Designing a minibinder against an RNA 2',3'-cyclic phosphodiesterase

The surface that the binder covers on this Methylocaldum RNA 2',3'-cyclic phosphodiesterase is built mainly of strands and loops. The strands offer aromatic, aliphatic and hydroxyl-bearing side chains, while the loops carry several lysines and arginines. The binder has 66 residues in three helices, and its second helix makes most of the contacts. Nothing here is measured: every structure and outcome comes from a computational prediction.

Target sequence: MSAEIKTLRLFFALWPDEEMRASLARLVDALKQTATGKWVKPENLHITLVFLGAVNEDRIASVNEVAEGIVAQPFELRLDRIEFWKKSGIICLSPTCTPVTLQNLANALTAELKRTGFVTENRPYRAHLTVARKGSPGVLSSRCLDDPICWSVRSFSLVESRTSRMGSLYQVRKIWNLPSR

Starting binder: MTEDERAREEELRAFYLFMKKAEAGELSEEVVDAGLDAFDQILNTYIQYYDESDTVEEFLAAFRSN

Here is the predicted structure of the unmutated complex.
């Protein structure tokens, strides 16, 4: 009898530590002086690697096994652009040059999740960190940042997403460290 | 198409239609905010398809294609 299997909404992400979150929050505060929108709370800032969606609780072990098999080195990520996507209203940070290791990490996760039977994104990975939604067009335009955010990436995370009356709630469920040689 | 793939397409269709109503001013600010929260990872993941599409069928076709 399995009619009532609990599901979790899951995704893999790069999740900022406290120092990185503080740096991102300062940038967001500066952006608020020149743009408007529904700003992402500092505790929710992240870069998505792969979205899984609703996952039955009994399949979480398979998700963890995929992540445990991933081989990737630590890398430096330079978020040096701010983009405004006018049709959707998204304001985000992005790298002019996506690190090869980041591209390979996202691609490997996607490929192994597909092989394991999960529905994943089919298009090439495009790294970005959303800072606002419902952005208003105005003086804000896509441009290079004067003061890029440099993120030393040492891990990736499995994150649960829930929606509450107070907005999105994210809970980091597990972290995999990227080993140095 | 698998049941999981069909469910994803239904979710993407709902997201597309929600975004179009929000753009048209047909939803209150409170409903738009709740919807953006409910769809936040769909938005983060599939937004380029939305930006490139003029109809829901174009949007779904991008999901179906590699």
């Amino acid at each position: 009898m399995s009619a009532e299997i609990k599901t979790l909404r899951l995704f893999f992400a790069l999740w900022p530590d406290e120092e990185m979150r503080a740096s991102l929050a300062r940038l967001v505060d500066a952006l608020k002086q020149t743009a408007t929108g529904k700003w992402v709370k500092p505790e929710n800032l992240h870069i998505t690697l792969v979205f899984l969606g609703a996952v039955n609780e009994d399949r979480i072990a398979s998700v963890n096994e995929v992540a445990e098999g991933i081989v990737a080195q630590p890398f430096e990520l330079r978020l040096d652009r701010i983009e405004f996507w006018k049709k959707s209203g998204i304001i985000c940070l992005s790298p002019t040059c996506t690190p090869v290791t980041l591209q390979n990490l996202a691609n490997a996760l996607t490929a192994e999740l597909k092989r394991t039977g999960f529905v994943t994104e089919n298009r090439p990975y495009r790294a970005h960190l959303t800072v606002a939604r419902k952005g208003s067009p105005g003086v804000l335009s896509s441009r290079c940042l004067d003061d890029p955010i440099c993120w030393s990436v040492r891990s990736f995370s499995l994150v649960e997403s829930r929606t509450s009356r107070m907005g999105s709630l994210y809970q980091v469920r597990k972290i995999w460290n990227l080993p140095s040689r | 198409m698998t049941e999981d793939e069909r469910a994803r397409e239904e979710e993407l269709r709902a997201f597309y239609l929600f975004m179009k109503k929000a753009e048209a001013g047909e939803l209150s600010e409170e409903v738009v905010d709740a919807g953006l929260d409910a769809f936040d990872q769909i938005l983060n993941t599939y937004i380029q398809y939305y930006d490139e599409s003029d109809t829901v069928e174009e949007f779904l076709a991008a999901f179906r294609s590699n």

Each trial makes its replacements in the parent sequence, meaning the best binder so far.

1. The first trial puts glutamate in place of Arg8, in helix 1. The arginine rests against target Phe51 and Val119 and hydrogen-bonds to the backbone of Leu52. The variant ranks lower. Glu8 keeps only the Val119 contact, which suggests that a shorter, acidic side chain covers this hydrophobic patch poorly.

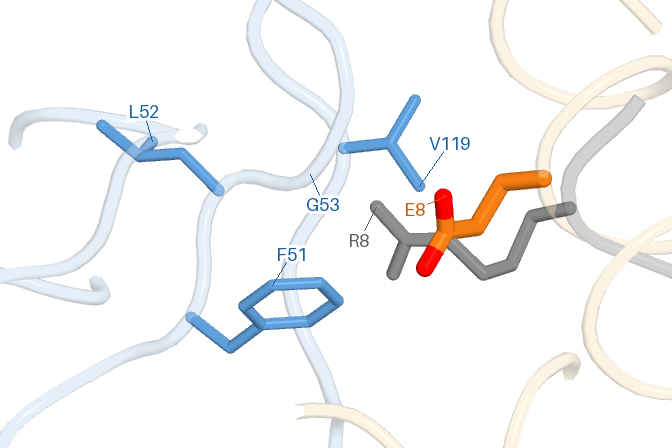
Glutamate (orange) in place of Arg8 (gray), with target Phe51, Leu52 and Val119 (blue). The close-ups each come from a single predicted structure, whose polar contacts are dashed; the text follows the consensus of the predictions, so the two can differ.

2. Tyrosine goes in place of Asp51, a helix 2 residue that hydrogen-bonds to the backbone and side chain of target Ser88. Predicted binding is weaker. The tyrosine lies against target Lys87 and Ser88 and bonds to the Lys87 backbone, but this apparently does not make up for the lost bonds to Ser88.

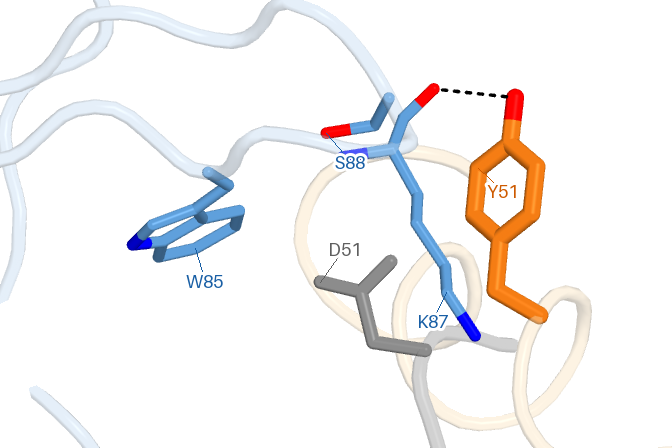
Tyrosine in place of Asp51, with target Trp85, Lys87 and Ser88.

3. Tryptophan in place of Asp51 again changes the partner of target Ser88. This design is predicted to bind worse. Trp51 contacts only target Lys87, from which binder Tyr50 disengages. As with tyrosine, a large ring seems a poor substitute for a compact hydrogen-bond acceptor beside this loop.

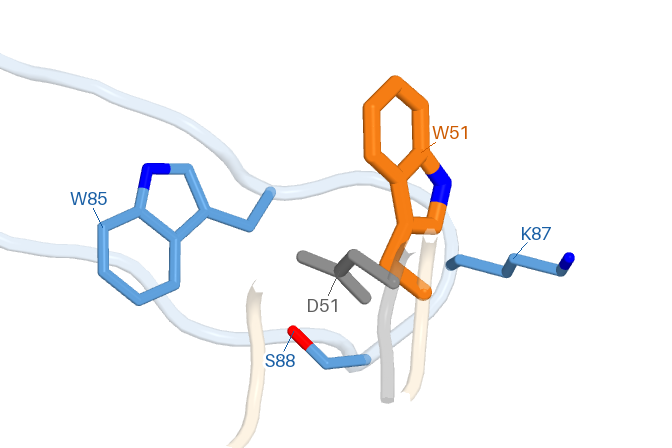
Tryptophan in place of Asp51, with target Trp85, Lys87 and Ser88.

4. This trial combines proline in place of Glu23, which grazes target Lys87 from helix 1, with lysine in place of Asp51, the partner of target Ser88. The variant ranks far lower. It cannot be placed reliably on the target, so its contacts are unknown. Proline may disturb the helix, and lysine may be repelled by target Lys86 and Lys87, but their effects cannot be separated.

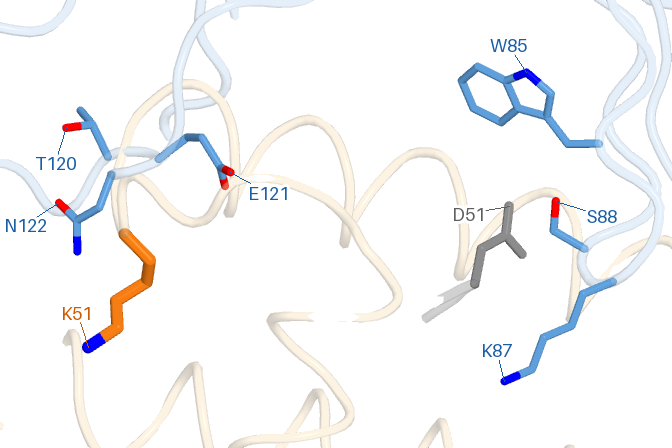
Lysine in place of Asp51, laid onto the parent's pose, with target Trp85, Lys87 and Ser88.

5. Next comes lysine in place of Thr45, which sits in helix 2 against target Phe51 and Glu121. Predicted binding weakens. The lysine forms a salt bridge with Glu121 and bonds to the backbone of target Leu49, but leaves Phe51. Losing that packing and partly burying a charge may cost more than the new bonds return.

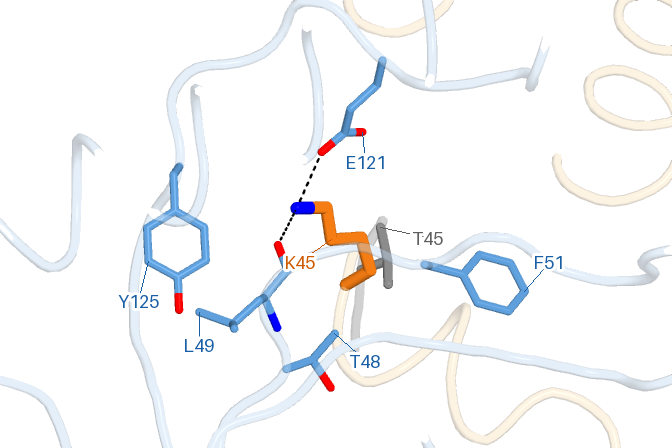
Lysine in place of Thr45, with target Leu49, Phe51 and Glu121.

6. Tryptophan goes in place of both Arg8, which touches target Phe51, Leu52 and Val119, and Leu36, which meets target Arg133 and Lys134 from helix 2. The pair ranks lower. Trp8 spreads to target Gly53 and Trp36 reaches target Ile90, while binder Leu43 loses its hold on Ile90 and Arg133. The added bulk may displace existing packing, though neither replacement can be blamed alone.

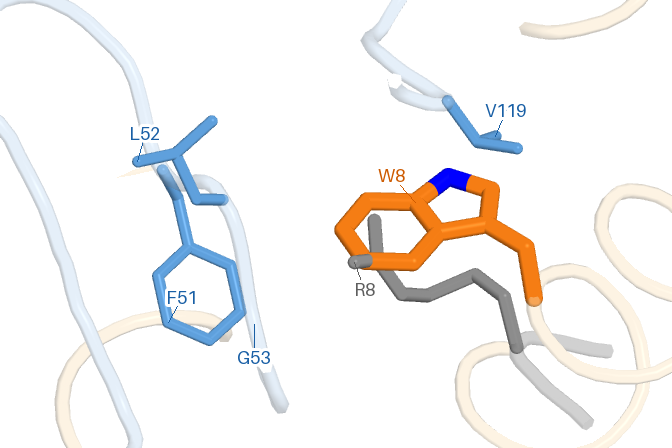
Tryptophan in place of Arg8, with target Phe51, Leu52, Gly53 and Val119.

7. Valine in place of Ile47 accompanies tyrosine in place of Ser65. Ile47, in helix 2, touches target Trp85, Ser88 and Ile90, and Ser65, in the tail, brushes target Asn122. The design ranks higher and becomes the parent sequence. Val47 keeps Trp85 and Ile90, the Tyr65 backbone bonds to Asn122, and binder Asp51 gains bonds to the backbone of target Lys86 and Lys87. The smaller valine may let that loop settle closer, although neither replacement is tested alone.

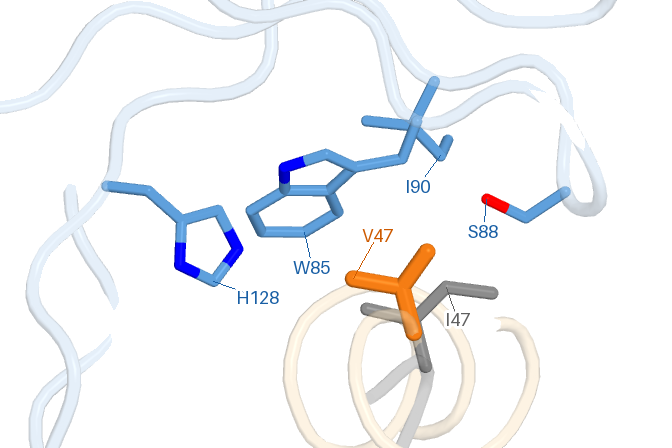
Valine in place of Ile47, with target Trp85, Ser88 and Ile90.

8. At the binder's C terminus, glutamine goes in place of Asn66, which only skims target Asn122. The ranking is essentially unchanged, and the parent sequence stays. Gln66 finds no lasting partner, as might be expected of a similar amide on a mobile chain end.

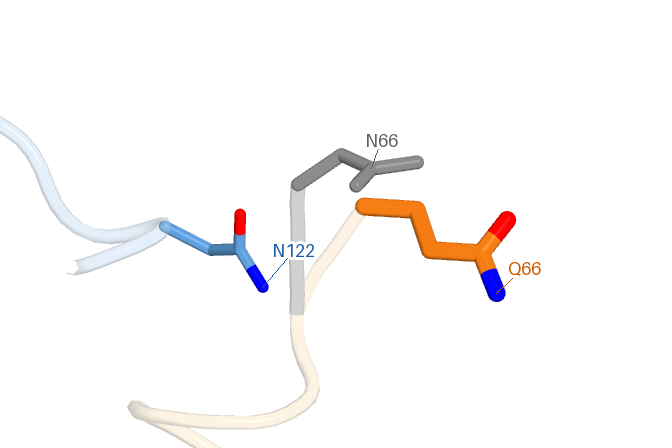
Glutamine in place of Asn66, with target Asn122.

9. Phenylalanine in place of Leu43 alters a helix 2 residue nestled against target Ile90 and Arg133. The variant is predicted to bind worse. The ring keeps both partners, while contacts elsewhere are gained and lost. Leucine's shape may fit better, but the contacts give no clear explanation.

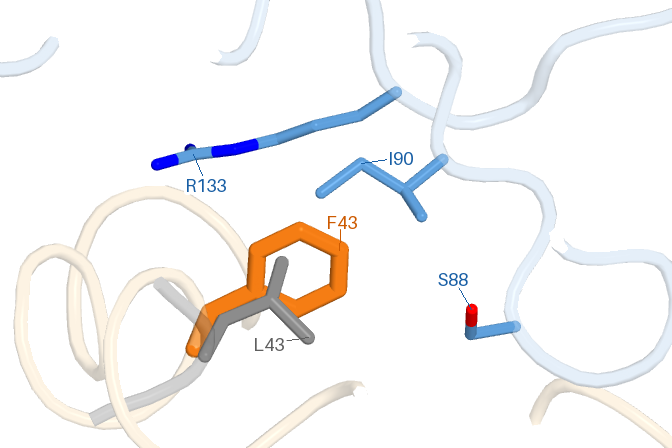
Phenylalanine in place of Leu43, with target Ser88, Ile90 and Arg133.

10. Tyrosine is tried in place of Arg8, which covers target Phe51 and Val119 and bonds to the Leu52 backbone. Predicted binding is about the same, so arginine stays. Tyr8 keeps the packing without the hydrogen bond, suggesting that neither that bond nor the positive charge is essential.

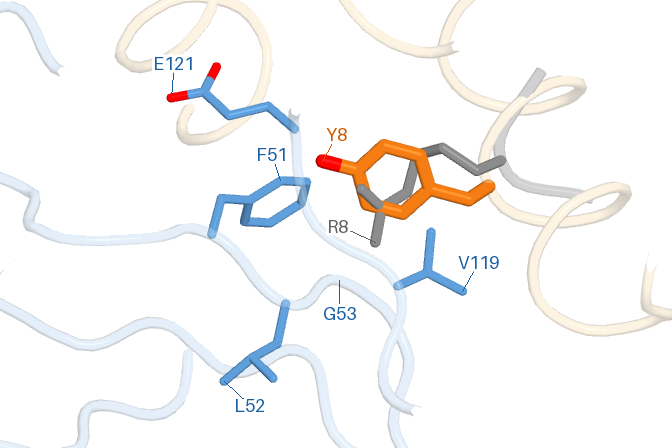
Tyrosine in place of Arg8, with target Phe51, Leu52 and Val119.

11. Alanine in place of Arg8, at the target's Phe51 patch, comes with histidine in place of Asp51, which now bonds along the target backbone from Lys86 to Ser88. Together they rank lower. Ala8 hardly reaches target Val119, and His51 keeps the bonds to Ser88 but loses those to Lys86 and Lys87. Either loss could account for the decline.

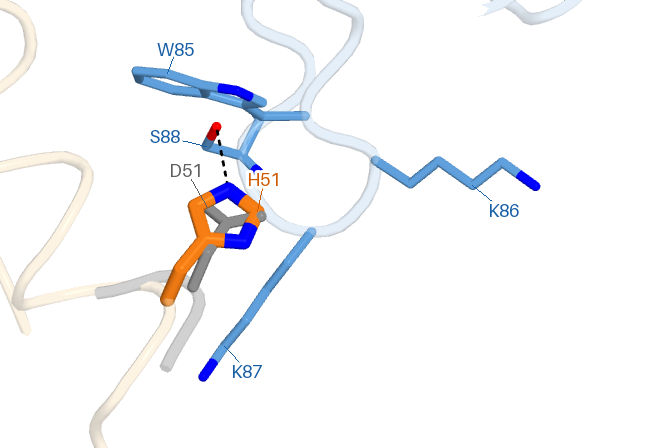
Histidine in place of Asp51, with target Trp85, Lys86, Lys87 and Ser88.

12. Isoleucine goes in place of Ala38, a helix 2 residue in marginal contact with target Arg9 and Thr163. The design ranks level with the parent sequence and is not kept. Ile38 touches them just as lightly, so its extra hydrophobic surface appears to go unused.

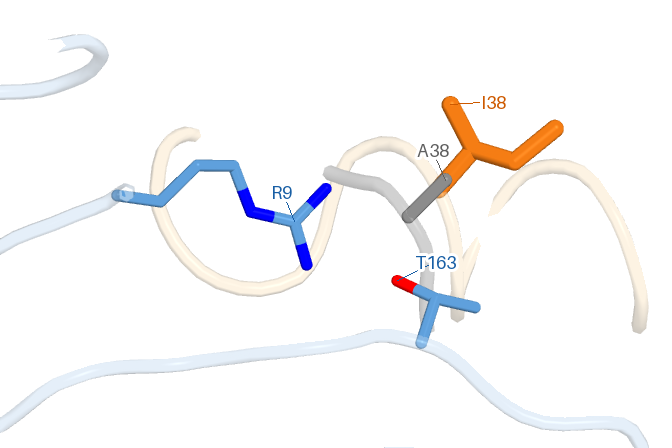
Isoleucine in place of Ala38, with target Arg9 and Thr163.

13. In helix 3, leucine is put in place of Ala62, which lies against target Arg123. Predicted binding hardly changes, and alanine remains. Leu62 only grazes Arg123. Binder Phe63 leaves target Val119 while binder Tyr46 gains packing with target Phe51 and Glu121, shifts that may cancel.

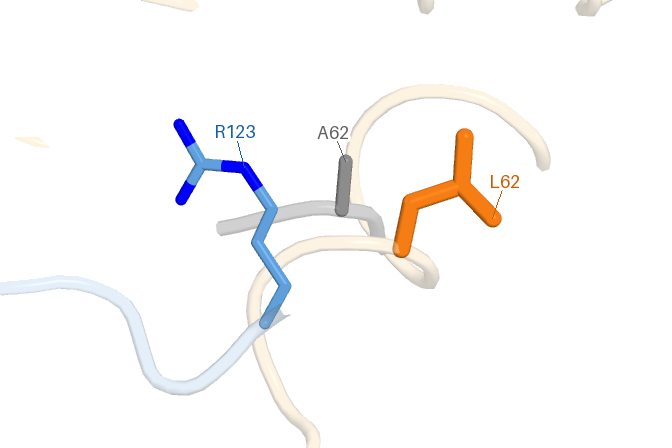
Leucine in place of Ala62, with target Arg123.

14. Tryptophan in place of Gln48 changes a helix 2 residue that leans on target Arg126. Predicted binding is stronger, and the replacement enters the parent sequence. Trp48 keeps Arg126 and adds target Trp85 and His128. Its broad ring probably suits these aromatic neighbours and the flat, charged end of the arginine.

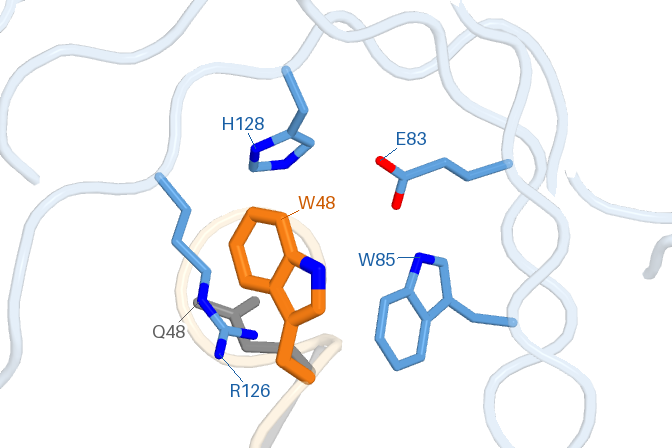
Tryptophan in place of Gln48, with target Trp85, Arg126 and His128.

15. Glycine goes in place of Val47, which contacts target Trp85 and Ile90. The variant is predicted to bind better and is carried forward. Gly47 makes only glancing contact with target Trp85 and Ser88, and binder Trp48 loses target His128. These losses do not explain the gain, and glycine usually destabilizes a helix. One possibility, consistent with trial 7, is that less bulk here relieves crowding.

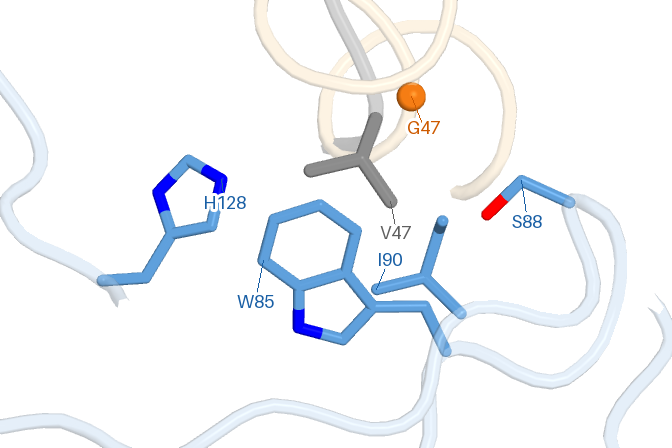
Glycine in place of Val47, with target Trp85, Ser88 and Ile90.

16. Helix 1 receives phenylalanine in place of Arg8, which meets target Phe51, Leu52 and Val119, and histidine in place of Met19, which touches target Ser88. The result ranks lower. Phe8 keeps the packing but lacks the Leu52 bond, His19 adds a bond to the Ser88 backbone, and binder Phe63 leaves Val119. Since tyrosine is tolerated at position 8, histidine may be the costlier change, but no variant isolates it.

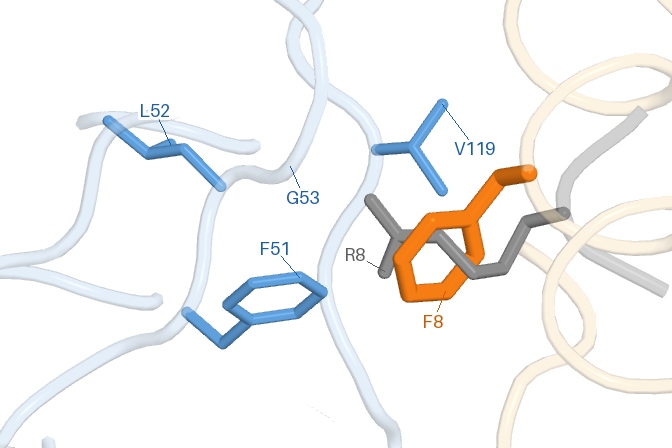
Phenylalanine in place of Arg8, with target Phe51, Leu52 and Val119.

17. Asparagine in place of Asp37 is paired with glutamine in place of Trp48, both in helix 2. Asp37 forms salt bridges with target Lys38 and Arg133, and Trp48 rests on target Trp85 and Arg126. The ranking holds about steady, and the parent sequence is retained. Asn37 hydrogen-bonds to Arg133 and Gln48 to Arg126, while binder Glu52 regains a salt bridge with Arg126. These polar contacts may offset the lost charge and ring, or one replacement may mask the other.

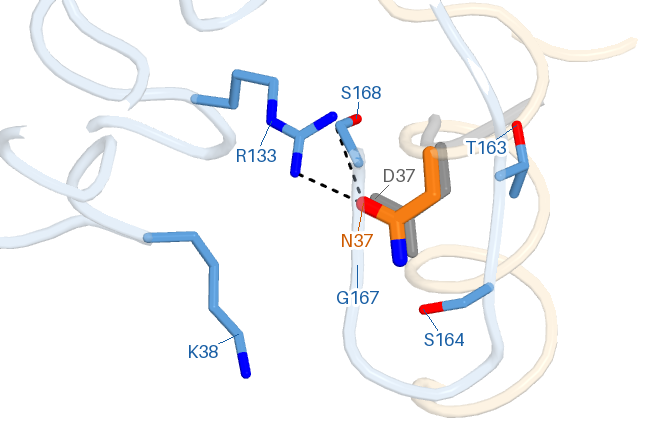
Asparagine in place of Asp37, with target Lys38, Arg133, Thr163 and Gly167.

18. Leucine goes in place of Tyr65, which in this parent sequence only brushes target Asn122. Predicted binding is much the same, so tyrosine stays. Leu65 makes no persistent contact, suggesting that the side chain at this tail position matters little.

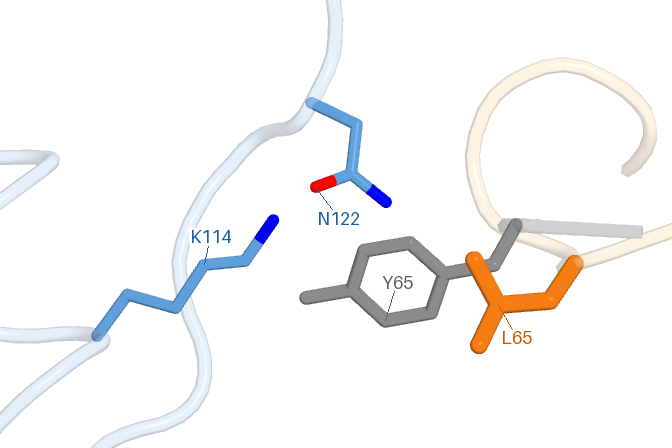
Leucine in place of Tyr65, with target Lys114 and Asn122.

The best design is that of trial 15, which ranks far higher than the start and has a confidently predicted interface. It carries glycine in place of Ile47, tryptophan in place of Gln48 and tyrosine in place of Ser65.

Final binder: MTEDERAREEELRAFYLFMKKAEAGELSEEVVDAGLDAFDQILNTYGWYYDESDTVEEFLAAFRYN

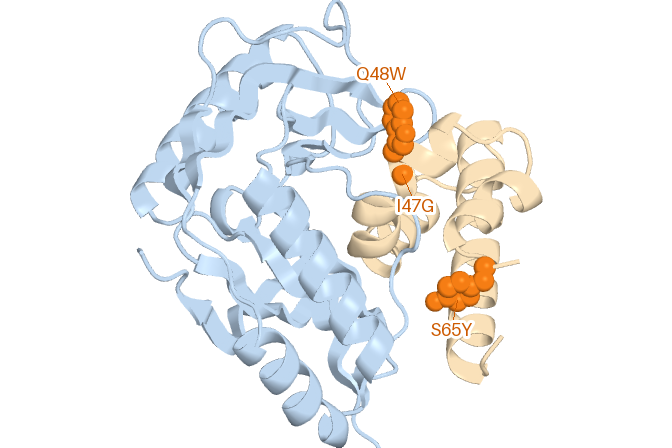
The final complex, with the target pale blue, the binder pale orange and side chains that differ from the start as orange spheres.

The predictions favor a binder that lays helix 2 across the site. At its centre, untested here, binder Asp40, Gln41 and Asn44 hydrogen-bond to target residues including His46, Thr48, His128, Thr130 and Tyr170. Acidic binder residues at positions 29, 33 and 37 face the target's basic Lys38, Arg133 and Lys134. Near target Trp85, the preferred arrangement is minimal bulk at binder position 47 beside tryptophan at 48, although glutamine there does about as well when paired with Asn37. Binder position 51 favors aspartate, which bonds along the target loop from Lys86 to Ser88. Position 8 accepts arginine or tyrosine, both of which span target Phe51 and Val119.

The same predictions argue against large rings at binder position 51, glutamate at 8, phenylalanine at 43, lysine at 45 and, most strongly, proline at 23 combined with lysine at 51. Single replacements at the peripheral positions 38, 62, 65 and 66 make little difference to predicted binding.